# A nanobody against a Persicobacter viral A-type inclusion protein

The target was a viral A-type inclusion protein from Persicobacter, possibly a single domain of it. All structures and binding effects described here were computed, and none was measured.

Target sequence: MTRNLSIFTLLLFLFSCNSEEKKQKEELQSIYNEVIDIHDEAMPRMGTIVRYQSEIQKLLKDSTSSEEQHAQFRQVNVALLKSEKAMMEWMHHLNTQYDTLDYQEARQYLLEEKNNISAINKMMAEAQEEAKNIIP

Starting nanobody: QVQLVESGGGLVQPGGSLRLSCVDSRSISNYPLSNWYRQAPGKERELVAALSGVGFEVYADSVKGRFTISRDNAKNTVYLQMRDLKPEDTAVYYCNLITRDGLSRPPWGQGTQVTVSS

Here is the predicted structure of the unmutated complex.
């Protein structure tokens, strides 16, 4: 009984370790997919943001707008530039080899990047909306 | 083993042009992000250009107006067309193709050396 119980206990431990490793890999893949989904949602905004920057630059060169409108154009253009730069920097620092990290490090990294790309997507959406509201 | 193969580098004078190619031996039809990086001696790898799966191109400030990224899906190849090359563009260039199965990514390829010298 005791000898057989020790063998079964060891076998159950080995199954638990294998099952936990599989759950960990599936969790990391799920978080990674969320990060990529948010990036894919945000990337079309890059085209719109660049276009709005161009439109605002034209408006700033046109002297028919009031100084108050010019100040508003400059403020919104700063927001557009900041959001574009944030996306560029995020892509620059993205670690595409996160699967070489141990589970806890990889999980922390992916969750941090999910939060980062979510904040960038929101920043881009807000800058885009501000520009839409001021461009005729 | 699946690998990314970069090619098209070489020695060129300032002002010259090169076209780099990146081939992924996996027949993957969708890349959310296709990237070119470069690494100069003693420096960290830096992003040079990115192409989104929906066709938006993004460039580092140092190469805007001089480099163009593109993709030929029929050939499973990503290109970097480099024009008006400068000594500071000297580096080993690497491609990186982001996929949805990212947990099993190939290692970096050998890269392709670009040397710009007068």
């Amino acid at each position: 009984m005791t000898r057989n119980l020790s063998i079964f206990t060891l076998l159950l431990f080995l199954f638990s370790c294998n099952s936990e490793e599989k759950k960990q890999k599936e969790e990391l893949q799920s978080i990674y997919n969320e990060v990529i989904d948010i990036h894919d949602e945000a990337m079309p905004r890059m085209g719109t943001i660049v276009r709005y920057q161009s439109e605002i630059q034209k408006l700033l060169k046109d002297s028919t707008s009031s100084e108050e409108q010019h100040a508003q154009f400059r403020q919104v253009n700063v927001a557009l530039l900041k959001s574009e730069k944030a996306m560029m920097e995020w892509m620059h620092h993205l670690n595409t080899q996160y699967d070489t990290l141990d589970y806890q490090e990889a999980r922390q990294y992916l969750l941090e990047e999910k939060n980062n790309i979510s904040a960038i997507n929101k920043m881009m959406a807000e800058a885009q909306e501000e520009a839409k509201n001021i461009i005729p | 083993q699946v690998q990314l193969v970069e090619s098209g580098g070489g020695l060129v004078q300032p002002g010259g042009s090169l076209r780099l190619s990146c081939v992924d031996s996996r027949s993957i039809s969708n890349y959310p992000l296709s990237n070119w990086y470069r690494q100069a001696p003693g420096k960290e790898r830096e992003l040079v250009a990115a192409l989104s799966g929906v066709g938006f191109e993004v460039y580092a400030d140092s190469v805007k107006g001089r480099f163009t990224i593109s993709r030929d899906n029929a050939k499973n190849t990503v290109y970097l067309q480099m024009r008006d090359l400068k000594p500071e563009d000297t580096a080993v260039y690497y491609c990186n193709l982001i996929t949805r199965d990212g947990l099993s990514r190939p290692p970096w390829g050998q890269g392709t050396q670009v040397t710009v010298s007068s």

Residues are numbered sequentially along each chain, not by an antibody scheme. The starting nanobody lay against a largely helical surface. Its CDR1 rested on target Ile36, His39 and Met91, while CDR2 covered a methionine-rich patch formed by target Met43, Met46, Met88 and Met91. In CDR3, Arg100 made salt bridges with target Asp37 and Asp40, and other residues reached the target's Thr96 and Tyr98. Each candidate was made from, and compared with, the best design so far, called the working design.

1. Leu103→Pro + Arg105→Asp changed CDR3 residues that lay against target Tyr98 and Thr96, respectively. Predicted binding was essentially unchanged, and the starting design was retained. The candidate could not be placed reliably, so its contacts were unknown.

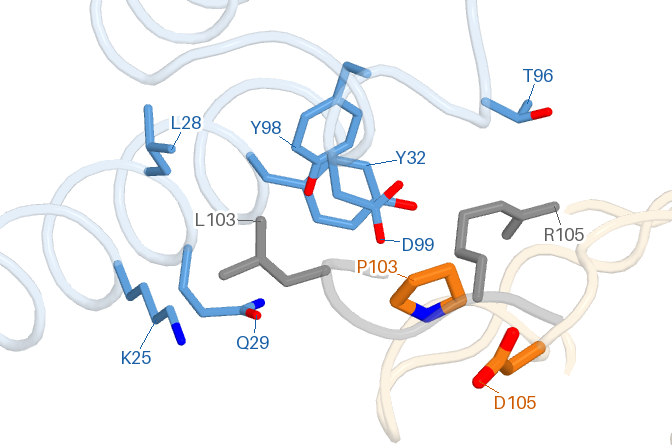
Leu103→Pro + Arg105→Asp overlaid on the earlier pose near target Tyr32, Thr96 and Tyr98, with old side chains gray, new ones orange and target residues blue. Throughout, dashed lines are the polar contacts of just the one model drawn; the text follows the consensus of the predictions, so the two can differ.

2. Ala50→Glu + Asp101→Val replaced a CDR2 alanine resting on target Met91 and a CDR3 aspartate that grazed target Gln29. The candidate came out behind in the prediction. Its pose was uncertain. A carboxylate among methionines may have been costly, although neither mutation was tested alone.

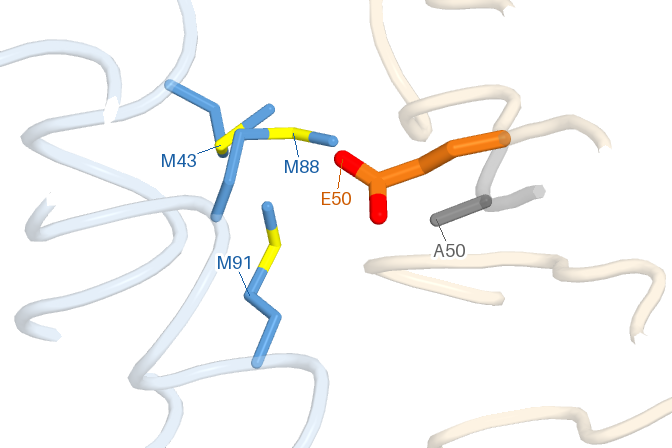
Ala50→Glu with target Met43, Met88 and Met91.

3. Phe56→Lys + Ser104→Thr removed a CDR2 ring lying across target Met43, Pro44 and Gly47, and altered a CDR3 serine at the fringe of target Asp99. Computed binding went down, and no dependable pose emerged. Lysine probably covered this nonpolar surface less well, but the threonine could also have contributed.

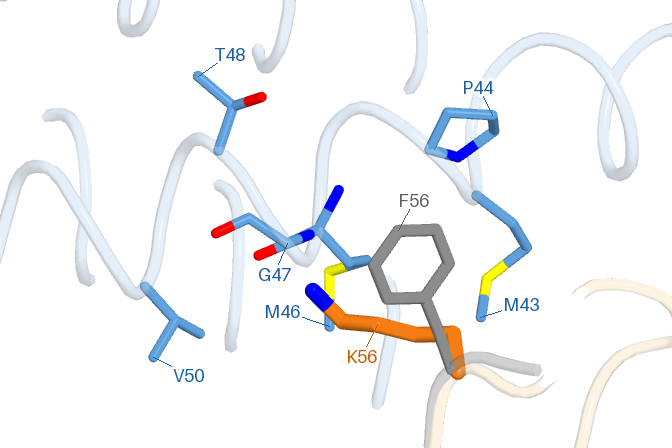
Phe56→Lys overlaid on the earlier pose near target Met43, Pro44 and Gly47.

4. Ser52→Asp + Arg105→Leu changed a CDR2 serine against target Met43 and the arginine against target Thr96. The candidate ranked worse. Without a trustworthy pose, the loss could not be traced to either site.

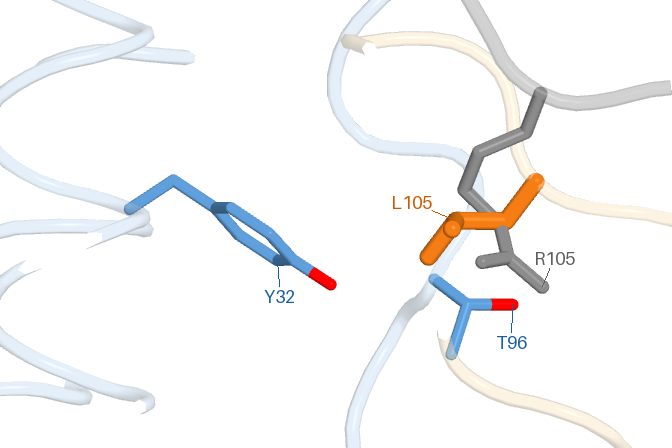
Arg105→Leu with target Tyr32 and Thr96.

5. Val58→Leu lengthened a CDR2 side chain nestled among target Met43, Met46 and Met88. Predicted affinity held about level, and the mutation was not kept. The placement was uncertain, but extra nonpolar bulk appeared to offer nothing here.

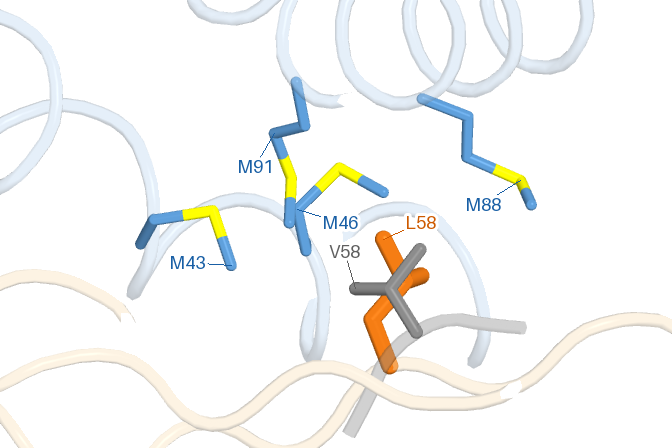
Val58→Leu with target Met43, Met46, Met88 and Met91.

6. Pro32→Phe put an aromatic ring in CDR1, where proline had touched target Ile36. Predicted affinity rose sharply, and this became the working design. Phe32 kept the Ile36 contact and also reached target His39, while binder Val54 settled against target Asp40. The larger ring probably covered helix surface that proline had left open, and removing proline may also have freed the loop to adjust.

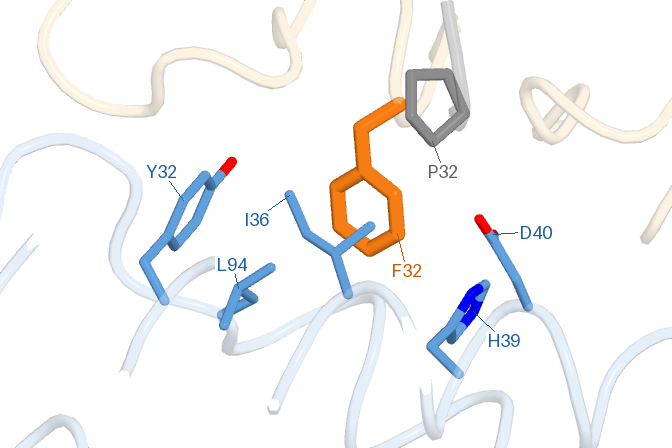
Pro32→Phe with target Tyr32, Ile36, His39 and Asp40.

7. Ser52→Asp + Arg105→Gly replaced the serine on target Met43 and an arginine that now leaned on target Gln97 and formed a salt bridge with Asp99. The candidate came out far behind in the prediction. Asp52 only skimmed target His39 and Met43, and Gly105 made a main-chain hydrogen bond with target Thr96. Binder Leu47 gained a backbone hydrogen bond to target His92 but left Met91, and binder Val54 and Val58 lost target Asp40 and Met46, respectively. Such scattered losses suggested that the whole nanobody had shifted.

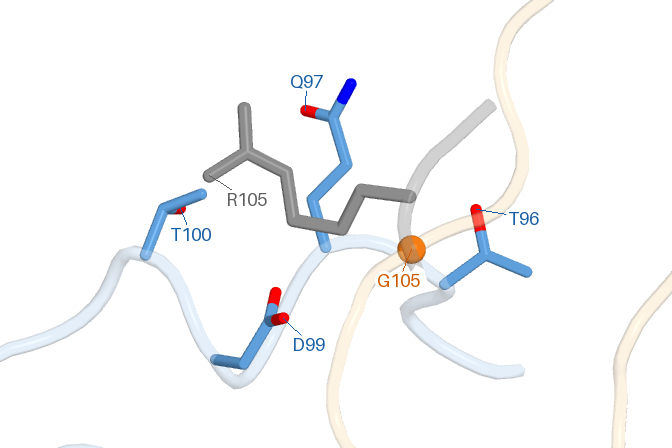
Arg105→Gly with target Thr96, Gln97 and Asp99.

8. Ser52→Lys placed a long, positive side chain where serine met target Met43. Predicted binding was greatly reduced, and the complex could not be modelled with confidence. Despite the nearby acidic target Asp40, the site probably lacked room for lysine.

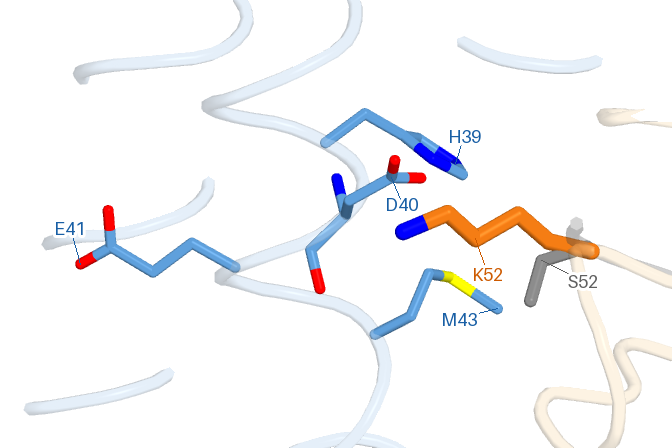
Ser52→Lys overlaid on the earlier pose near target His39, Asp40 and Met43.

9. Val54→Arg + Glu57→Pro changed two CDR2 residues, a valine against target Asp40 and a glutamate with no persistent partner. Computed binding went up, and both mutations were carried forward. Neither new residue held a stable target contact, though binder Ala50 regained its contact with target Met91. The contacts did not fully explain the gain; a more positive charge near an acidic surface, or a stiffer loop, may have helped.

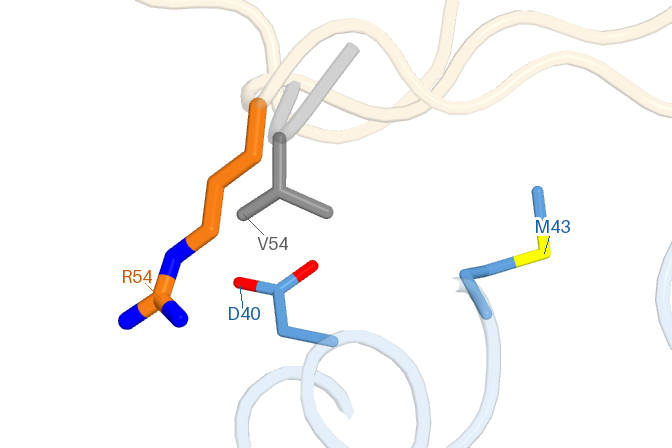
Val54→Arg with target Asp40 and Met43.

10. Arg105→Ser shortened a side chain that by now only brushed target Gln97. Predicted binding was about the same, and the working design stood. Serine lightly touched target Thr96 instead, suggesting that the arginine was dispensable in this setting.

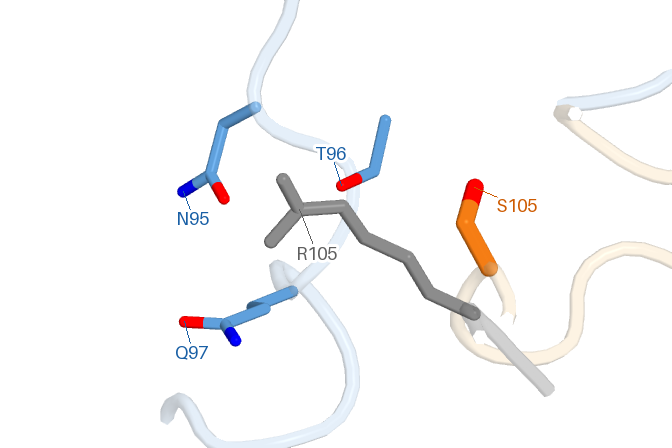
Arg105→Ser with target Asn95, Thr96 and Gln97.

11. Ser52→Ala + Ile98→Val trimmed the serine on target Met43 and a CDR3 isoleucine in marginal contact with target Tyr32 and Leu94. Predicted affinity fell. Ala52 stayed on Met43, Val98 met target Thr96, and binder Arg54 gained a salt bridge with target Asp40. However, binder Leu47 and Ala50 came away from target Met91, and Val58 from Met43. The lost methionine packing seemed to outweigh the new ion pair.

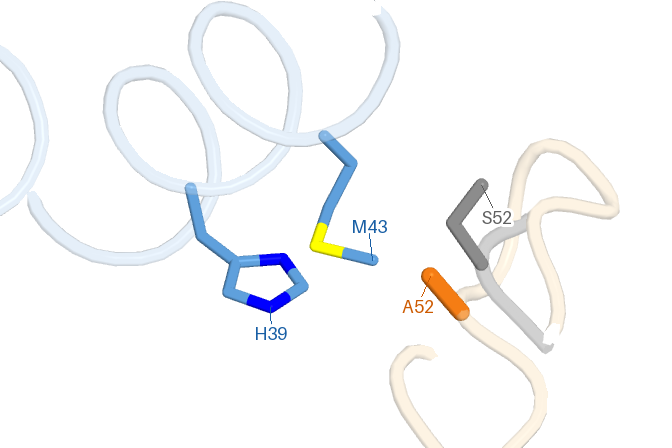
Ser52→Ala with target His39 and Met43.

12. Arg100→Leu + Gly102→Thr replaced the CDR3 arginine that lay on target Ile36 and paired with Asp37 and Asp40, along with a glycine just within reach of target Tyr32 and Tyr98. The candidate ranked much worse and had no reliable pose. Losing the salt bridges was the likeliest cause, although threonine might also have strained a turn suited to glycine.

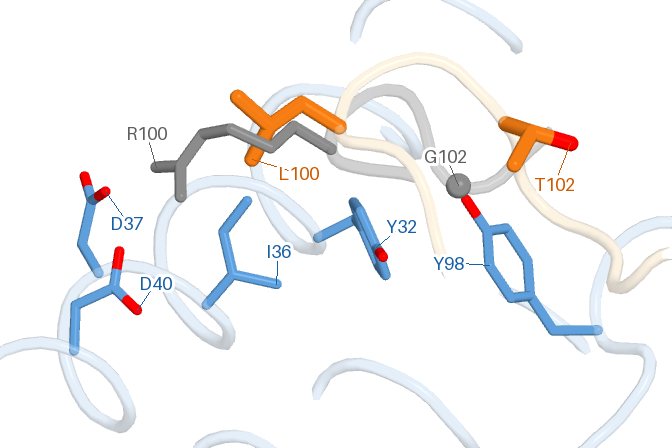
Arg100→Leu + Gly102→Thr overlaid on the earlier pose near target Tyr32, Ile36, Asp37 and Asp40.

13. Ser52→Asp + Val58→Ala changed the serine on target Met43 and the valine then touching target Met43, Met46, Met88 and Met91. The candidate came out ahead in the prediction and became the working design. Ala58 retained Met43 and Met46, and Asp52 lay on Met43 despite the like charge of target Asp40 nearby. Binder Arg54 gained a hydrogen bond to the Asp40 backbone, and Arg105 one to target Thr96. Binder Phe56 left Met43, and Asp101 lost its backbone bond to target Gln29. Asp52 had appeared in two candidates with reduced predicted binding, so its effect may have depended on its companions: Ala58 might have let CDR2 reseat, and Arg54 might have offset the charge.

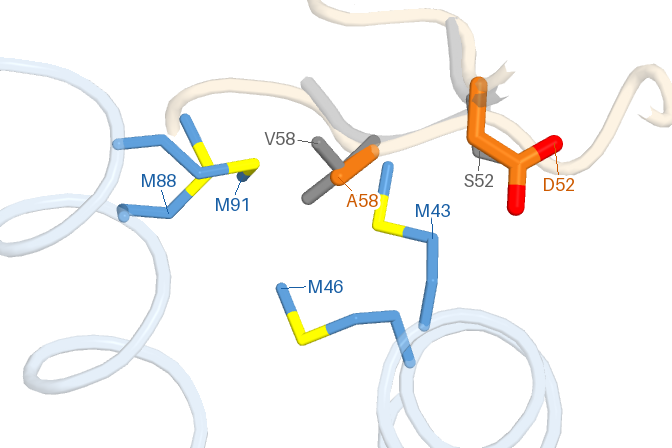
Ser52→Asp + Val58→Ala with target Met43, Met46, Met88 and Met91.

14. Leu103→Asn made a polar residue of a leucine that glanced off target Thr96 and Asp99. Computed binding hardly moved, and leucine was retained. Asn103 found no lasting partner, and binder Ser104 lost its hydrogen bonds to target Asp99, which implied that these bonds contributed little.

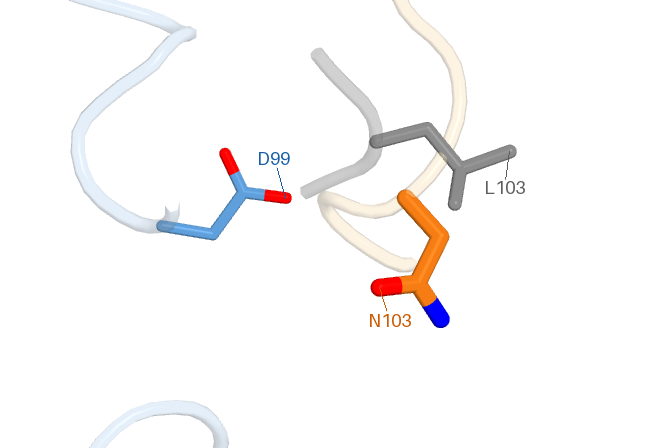
Leu103→Asn with target Asp99.

15. Asp101→Tyr + Arg105→Ser replaced an aspartate loosely touching target Gln29 and Tyr32 and the arginine hydrogen-bonded to target Thr96. Predicted binding was effectively unchanged, and neither mutation was adopted. Tyr101 remained just as peripheral, while Ser105 bonded to the Thr96 backbone, apparently an even exchange.

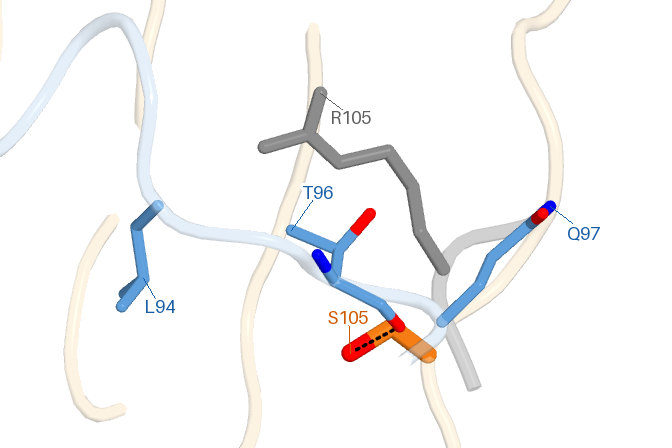
Arg105→Ser with target Leu94, Thr96 and Gln97.

The best design overall was candidate 13, carrying Pro32→Phe + Ser52→Asp + Val54→Arg + Val58→Ala + Glu57→Pro. It ranked far better than the start in predicted binding, and its interface was modelled with confidence. Its framework also took part: Tyr37 met target His92, Leu47 lay on target Met88, Met91 and His92, and Lys64 touched target Val50 and formed a salt bridge with Glu84.

Final nanobody: QVQLVESGGGLVQPGGSLRLSCVDSRSISNYFLSNWYRQAPGKERELVAALDGRGFPAYADSVKGRFTISRDNAKNTVYLQMRDLKPEDTAVYYCNLITRDGLSRPPWGQGTQVTVSS

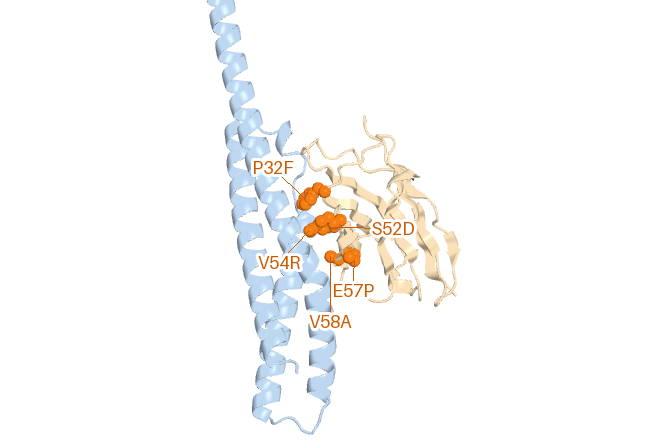
The final complex, with the target pale blue, the binder pale orange and side chains that differ from the start as orange spheres.

Against this target, the predictions favored an aromatic ring at binder position 32, covering target Ile36 and His39; this was the only gain isolated by a single mutation. They also favored keeping Arg100 opposite target Asp37 and Asp40. The target's methionine patch and adjoining Pro44 were best served by nonpolar binder residues: Leu33, Leu47, Phe56 and small side chains at 50 and 58. Arg54 with Pro57, and Asp52 with Ala58, were supported only as pairs.

The predictions argued against lysine at binder position 52 and, less directly, against charge at 50 or 56 and any change that loosened packing on target Met43 and Met91. Binder positions 101, 103 and 105 tolerated some substitutions, but none of these improved predicted binding.